# Varying a nanobody against a VapC family toxin

The target is a bacterial VapC family toxin from a type II toxin-antitoxin system.

Target sequence: MRLLLDTNVLLWTLAGSPRIDSVRELILSEESEIFVSTASWWEIAIKASIGKLDADVKTLRIAANDSGFFDLPVLGVHTETLSNLPLLHRDPFDRLIVAQAITEPMRLLTSDAALGAYSALVHRI

Starting nanobody, numbered sequentially along the chain: QLQLVESGGGLVQAGGSMRLSCAASRNADIPYMGWHRQAPGKQRELVAKILAIRITYADSVKGRFTISRDNTKNTVYLQMNSLKVEDTAVYYCAAETFSGGTLYWGQGTQVTVSS

Co-folded model of the target and the binder:
Amino acid sequence: MRLLLDTNVLLWTLAGSPRIDSVRELILSEESEIFVSTASWWEIAIKASIGKLDADVKTLRIAANDSGFFDLPVLGVHTETLSNLPLLHRDPFDRLIVAQAITEPMRLLTSDAALGAYSALVHRI
Amino acid sequence: QLQLVESGGGLVQAGGSMRLSCAASRNADIPYMGWHRQAPGKQRELVAKILAIRITYADSVKGRFTISRDNTKNTVYLQMNSLKVEDTAVYYCAAETFSGGTLYWGQGTQVTVSS
């Protein structure tokens, strides 16, 4: 099963937070392949640079890679899907990540209830 | 700056059990917590680690040692069962934060397994 983490779920997973407890066994399953979007790394880098997150992107990418997570680059086909999404949100990172989930396809793990309106692939945690 | 405080070490008979604890000074931004050990005259070696939510053990302790983490208390534990004389070492807690750049170490706690 191919799982795409949104940025918040990624950060909670890397921190071992109880916020991901409902999906902990799913993420750890040998049948699961865990993906992280470059859009999430970009969002984290922005938040760190403006002081909203105390994090080093290199450190977090190493932790994700050593945890067996796969990097999902943003490709042109993802932006084609994005252009066809309804304007239900203004968060450009969330909209792009949803577009990637639809395009691949992958199940998107998110805490944001509003993203469910985009696709049945959205799994609210 | 992160501070790590180990507890639980001491003397134990071979075949016995011991639990080590390590408390970190702050919560939730620690992707890595683990235990290392150093026997006299040997290099420090990994015993067990939690990276994100994945657990890894050294081959020499698999099935005997269990690592666990309580993120609500910022604490990692090492349950050591079926202890052998070869497990005698100073055990160090280690952690790395999201900020990166430094692997933080505790002071170490002595574990001595007597035959």

All structures and binding changes here are computer predictions, not laboratory measurements.

## Step 1: isoleucine 53 to phenylalanine

The predicted effect of changing the binder's isoleucine 53 to phenylalanine is much weaker binding. In CDR2, Ile53 nestles among the target's Thr13, Ile20, Arg24, Ile27 and Leu28. With phenylalanine, the nanobody cannot be placed reliably, which suggests that the rigid ring fits poorly in a space suited to a branched chain. The starting design remains the current lead.

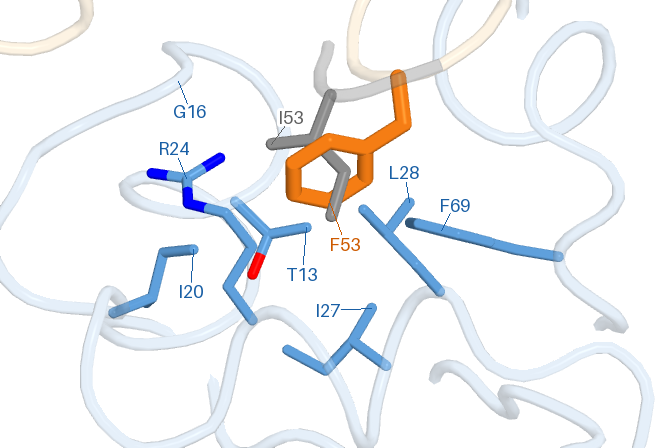
Isoleucine 53 (old side chain, gray) to phenylalanine (new, orange), with target residues in blue, including Ile20, Ile27 and Leu28. Here and below, any dashes link polar atoms that lie close in one sampled model; some don't hold up in repeat predictions, and the text doesn't count them.

## Step 2: glutamate 96 to isoleucine

Let's talk about glutamate 96 to isoleucine. It is predicted to help binding greatly. Either side chain at this CDR3 position only grazes the target's Thr59, but contacts shift elsewhere. The binder's Asp29 now rests against target Ala15 and its Phe98 reaches target Leu11, while its Arg54 stops packing against target Ser67.

Removing a negative charge beside a largely nonpolar interface may help, or isoleucine may support the loop better. This variant becomes the current lead.

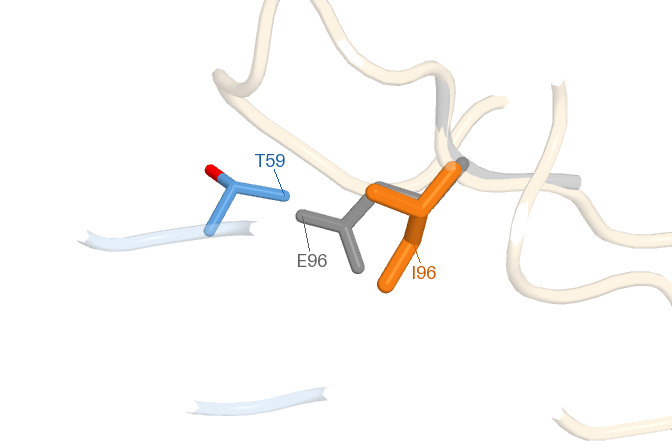
Glutamate 96 to isoleucine, with the target's Thr59.

## Step 3: isoleucine 30 to leucine

Computationally, the binder carrying isoleucine 30 to leucine binds comparably to the current lead. This CDR1 residue makes only glancing contact with the target's Leu14 and Ala15, before and after. Exchanging two nonpolar side chains of equal size seems to matter little here, and the mutation is not kept.

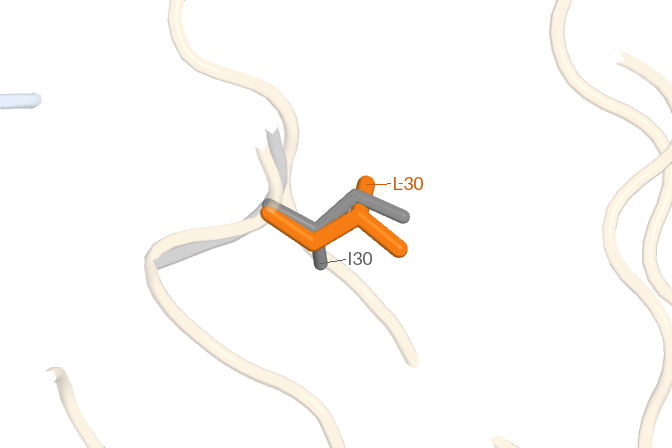
Isoleucine 30 to leucine, with no target residue close enough to draw.

## Step 4: isoleucine 53 to phenylalanine, with Ile96

Judged against the current lead, the isoleucine 53 to phenylalanine variant has a far looser predicted hold on the target. Ile53 still occupies the site around the target's Ile20, Ile27 and Leu28, and the ring again leaves no dependable model of the complex. The gain from Ile96 apparently cannot offset a poor fit in CDR2, so Ile53 stays.

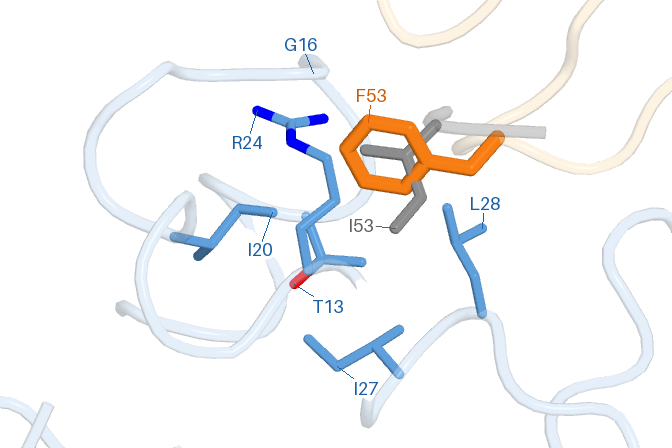
Isoleucine 53 to phenylalanine, among target residues including Thr13, Ile20, Arg24 and Leu28.

## Step 5: phenylalanine 98 to leucine

The expected effect of phenylalanine 98 to leucine is that binding gets much weaker. From CDR3, Phe98 presses against the target's Leu11, Leu14, Ala15, Ala55 and Leu60, while its backbone hydrogen bonds to that of target Asp56. With leucine, the binder's position becomes uncertain. Leucine is also hydrophobic, but probably lacks the reach and flat surface to fill this pocket. The lead keeps Phe98.

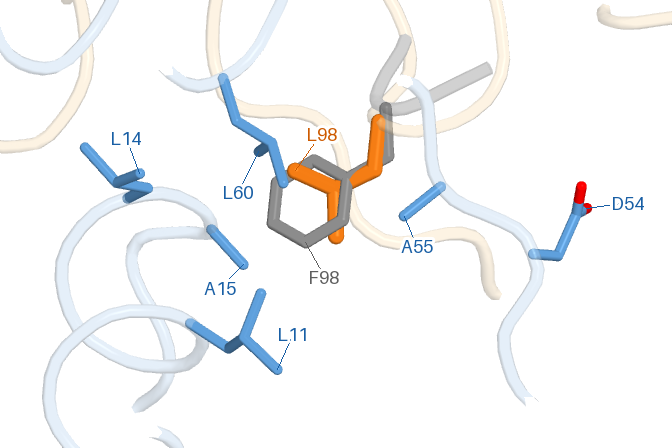
Phenylalanine 98 to leucine, with target residues including Leu11, Leu14 and Leu60.

## Step 6: isoleucine 96 to aspartate

Let's consider isoleucine 96 to aspartate. It severely hurts predicted binding. Ile96 merely brushes the target's Thr59, yet aspartate yields no convincing complex. Both acidic residues seen here fare far worse than isoleucine, suggesting that negative charge is costly at this spot. Ile96 is retained.

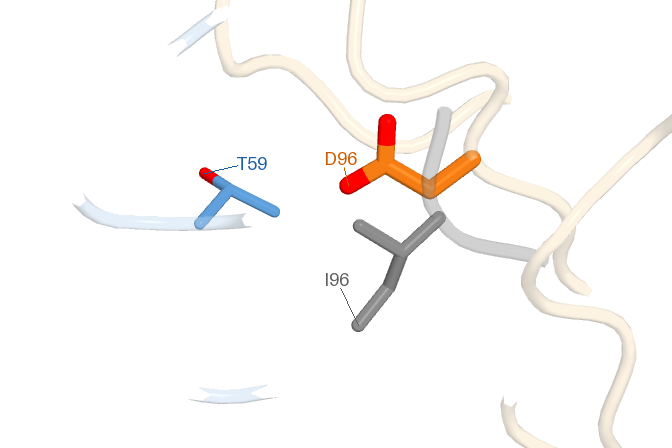
Isoleucine 96 to aspartate, beside the target's Thr59.

## Step 7: phenylalanine 98 to valine

Computationally, the binder carrying phenylalanine 98 to valine binds far less favorably than the current lead. The ring's contacts with the target's leucines and alanines give way to a complex too uncertain to interpret. Valine is shorter even than leucine and would presumably leave much of the pocket empty. The lead is unchanged.

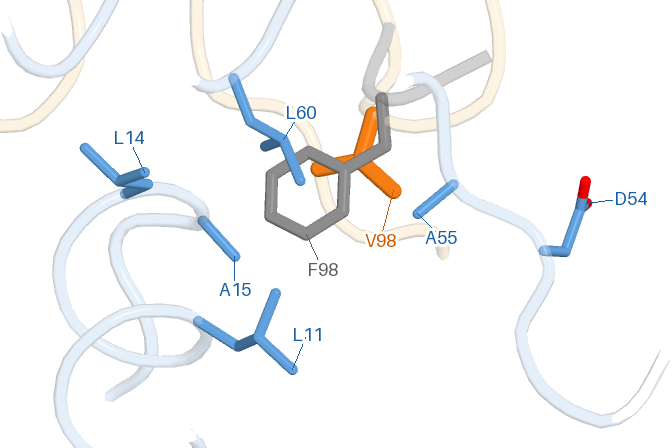
Phenylalanine 98 to valine, with target residues including Leu14, Ala55 and Leu60.

## Step 8: leucine 51 to histidine

Set against the current lead, the leucine 51 to histidine variant's modelled hold is neither firmer nor looser. Leu51, in CDR2, lies against the target's Ala63 and Asp66. Histidine keeps those contacts, reaches target Ile62, and adds a hydrogen bond to Asp66 and a backbone hydrogen bond with Ser67.

Its neighbors shift too. The binder's Arg54 packs against target Ser67 and bonds to its backbone, while binder Ile53 gains target Phe69 but loses Thr13, Ile20 and Arg24. The gains and losses plausibly cancel, and Leu51 stays.

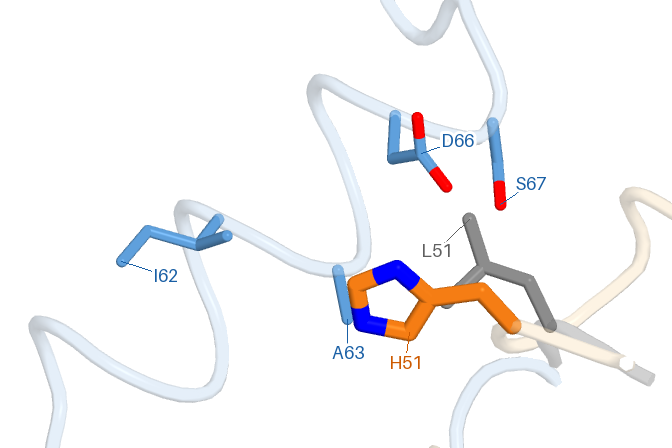
Leucine 51 to histidine, with the target's Ile62, Ala63, Asp66 and Ser67.

## Step 9: arginine 54 to glycine

The predicted result of arginine 54 to glycine is much weaker binding. In the lead, Arg54 leans on the target's Leu28, whereas the glycine variant has no clear placement. Glycine removes the side chain and adds backbone freedom next to Ile53, so lost packing, a floppier CDR2 or both could be responsible. The mutation is dropped.

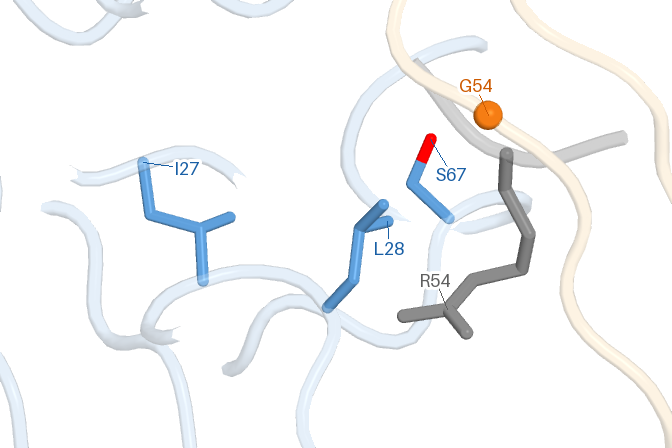
Arginine 54 to glycine, near the target's Ile27, Leu28 and Ser67.

## Step 10: glycine 101 to proline

Let's turn to glycine 101 to proline. It helps predicted binding. Both residues only skim the target's Thr59, and the binder's Ser99 loses its hydrogen bond to target Asp54, so the contacts do not explain the gain. Proline restricts the backbone and may steady CDR3 in a useful shape. Pro101 joins Ile96 in the current lead.

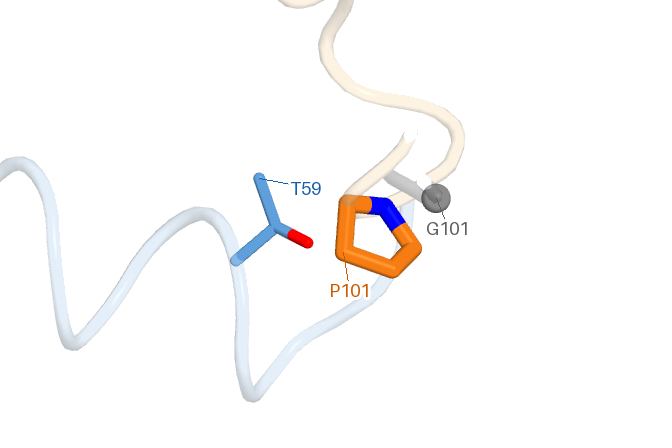
Glycine 101 to proline, with the target's Thr59.

## Step 11: alanine 52 to histidine

Computationally, the binder carrying alanine 52 to histidine binds much less well than the current lead. Ala52, in CDR2, tucks against the target's Leu14, and no trustworthy arrangement emerges with histidine. A space that suits a methyl group may be too tight for a polar ring. Ala52 stays.

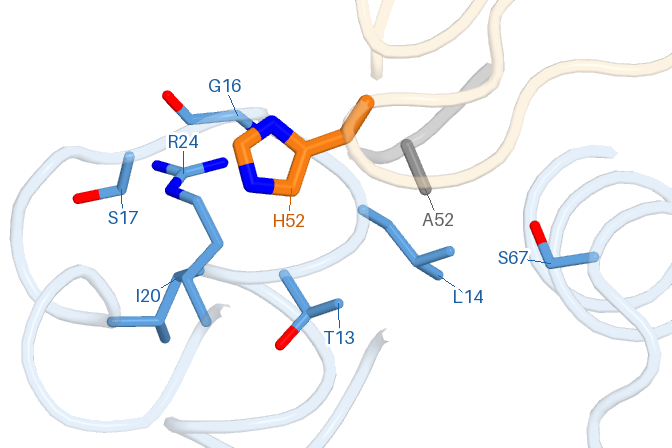
Alanine 52 to histidine, with target residues including Thr13, Leu14 and Ile20.

## Step 12: serine 99 to asparagine

Compared with the current lead, the serine 99 to asparagine variant has a looser predicted hold. Ser99, in CDR3, lightly touches the target's loop at Asp54, Ala55 and Asp56. Asparagine packs against Asp54 and hydrogen bonds to it, so the contacts alone do not account for the decline. The new bond may not repay the cost of stripping water from both polar groups. The lead keeps serine.

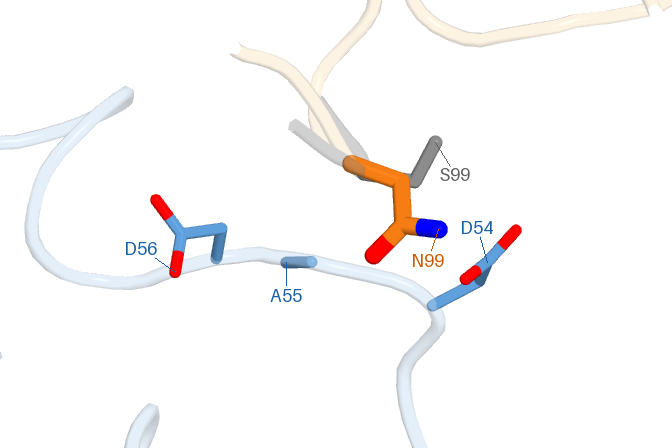
Serine 99 to asparagine, beside the target's Asp54, Ala55 and Asp56.

## Step 13: alanine 52 to glutamine

The expected effect of alanine 52 to glutamine is that binding gets far weaker. In place of alanine's contact with target Leu14, there is no well-defined complex. Glutamine is more flexible than histidine but also larger and more polar than alanine, so size or polarity could explain both results. The mutation is set aside.

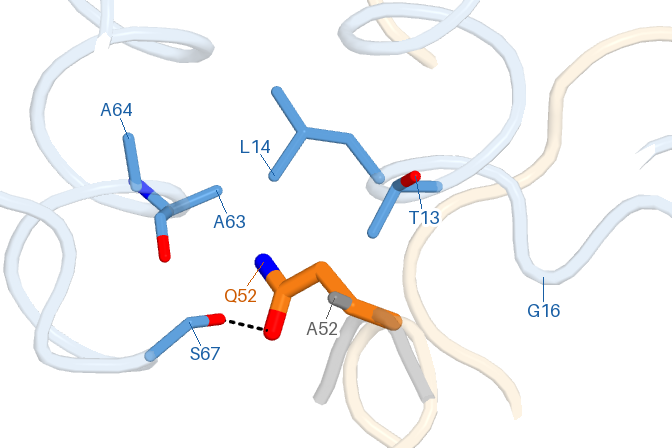
Alanine 52 to glutamine, with target residues including Leu14, Ala63 and Ser67.

## Step 14: glycine 100 to leucine

Let's look at glycine 100 to leucine. It hurts predicted binding. Gly100 sits at the fringe of the target's Asp56 and Thr59, while leucine grazes only Thr59, although binder Ser99 regains its hydrogen bond to target Asp54. The added bulk finds no real packing, and CDR3 may need glycine's flexibility to turn here. Gly100 remains.

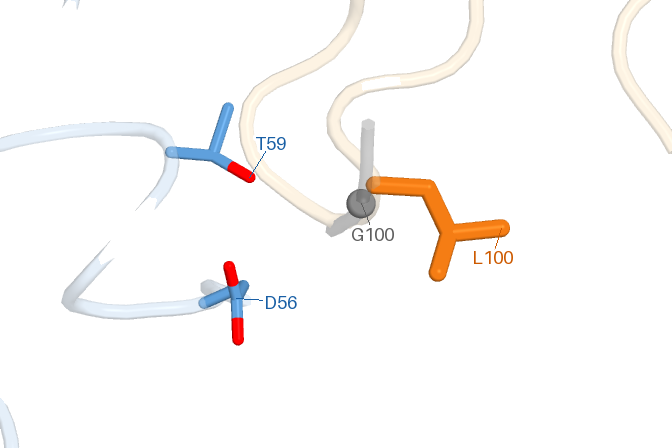
Glycine 100 to leucine, with the target's Asp56 and Thr59.

## Step 15: isoleucine 30 to phenylalanine

Computationally, the binder carrying isoleucine 30 to phenylalanine binds more favorably than the current lead. Like isoleucine, the ring has only marginal contact with the target's Leu14 and Ala15. However, the binder's framework residue Asn71 gains a hydrogen bond to the backbone of target Ala15. The benefit may be indirect, with the larger ring settling the nanobody's own surface in a way leucine does not. Phe30 is carried forward.

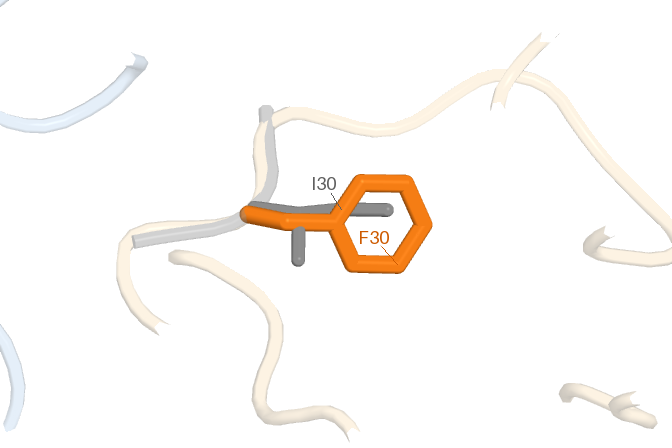
Isoleucine 30 to phenylalanine, with no target residue near enough to show.

## Step 16: proline 101 to arginine

Judged against the current lead, the proline 101 to arginine variant's predicted hold is about the same. Where proline brushes target Thr59, arginine lies against target Asp56 and forms a salt bridge with it. The binder's Ser99 also bonds to target Asp54 and packs against Ala55, and binder Arg54 bonds to the backbone of target Leu28. These additions may only compensate for losing proline's rigidity. Pro101 stays.

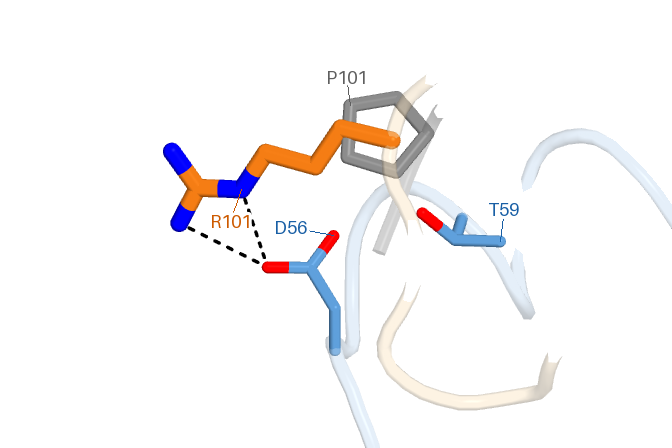
Proline 101 to arginine, with the target's Asp56 and Thr59.

## Step 17: phenylalanine 98 to leucine, with Phe30 and Pro101

The predicted effect of phenylalanine 98 to leucine in this background is much weaker binding. Leucine preserves the backbone hydrogen bond with target Asp56 and still meets Leu60, but loses Leu11, Leu14, Ala15 and Ala55. The bond from binder Asn71 to target Ala15 also disappears. This supports the idea that the ring's value lies in spanning the pocket, and Phe98 is kept.

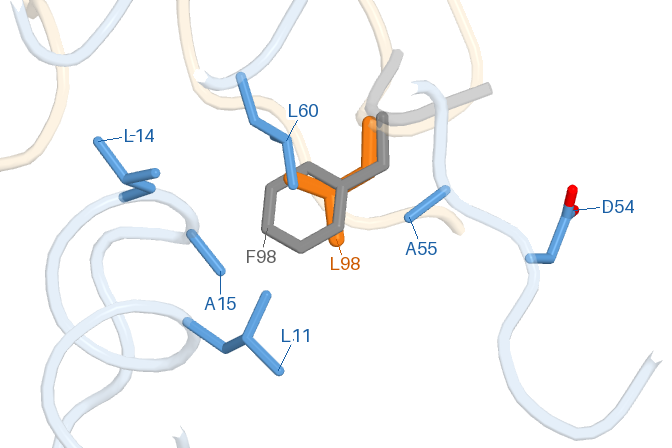
Phenylalanine 98 to leucine, with target residues including Leu11, Ala15, Ala55 and Leu60.

## The resulting design

The best design overall carries glutamate 96 to isoleucine, glycine 101 to proline and isoleucine 30 to phenylalanine. Its predicted binding is far better than the starting nanobody's, and its interface is modelled with confidence.

Final sequence: QLQLVESGGGLVQAGGSMRLSCAASRNADFPYMGWHRQAPGKQRELVAKILAIRITYADSVKGRFTISRDNTKNTVYLQMNSLKVEDTAVYYCAAITFSGPTLYWGQGTQVTVSS

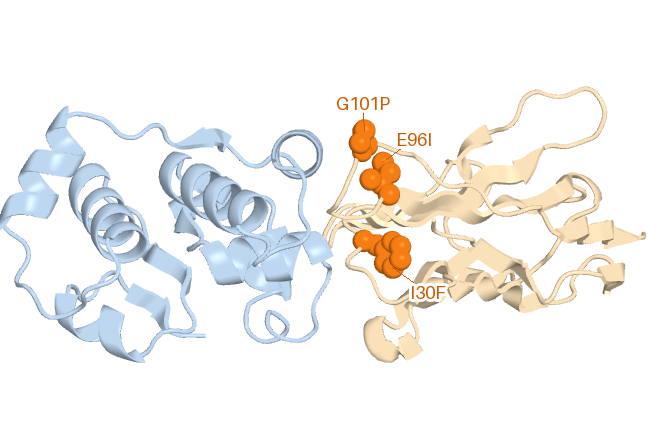
The whole final complex, with the target pale blue, the binder pale orange and side chains that differ from the start as orange spheres.

## What this target wants from a binder

The predictions favor two hydrophobic anchors on the binder: an aromatic Phe98 in the pocket lined by the target's Leu11, Leu14 and Leu60, and a branched Ile53 against its Ile20, Ile27 and Leu28. Beside Ile53, they favor a small alanine at 52 and arginine over glycine at 54, while position 51 accepts leucine or histidine. The binder's framework adds hydrogen bonds, with Arg69 and Asn71 reaching the target's backbone around Ala15.

The predicted gains come at positions that hardly contact the target: a nonpolar isoleucine at 96, an aromatic ring at 30 and proline at 101, where arginine does about as well.

The models argue against shrinking Phe98, putting phenylalanine at 53, placing large polar residues at 52 or having an acid at 96. Less strongly, they disfavor asparagine at 99 and leucine at 100. Extra polar contacts to the target's Asp54, Asp56 or Asp66 bring no net predicted gain in these variants, so the predictions favor keeping both anchors well seated and tuning the loops around them.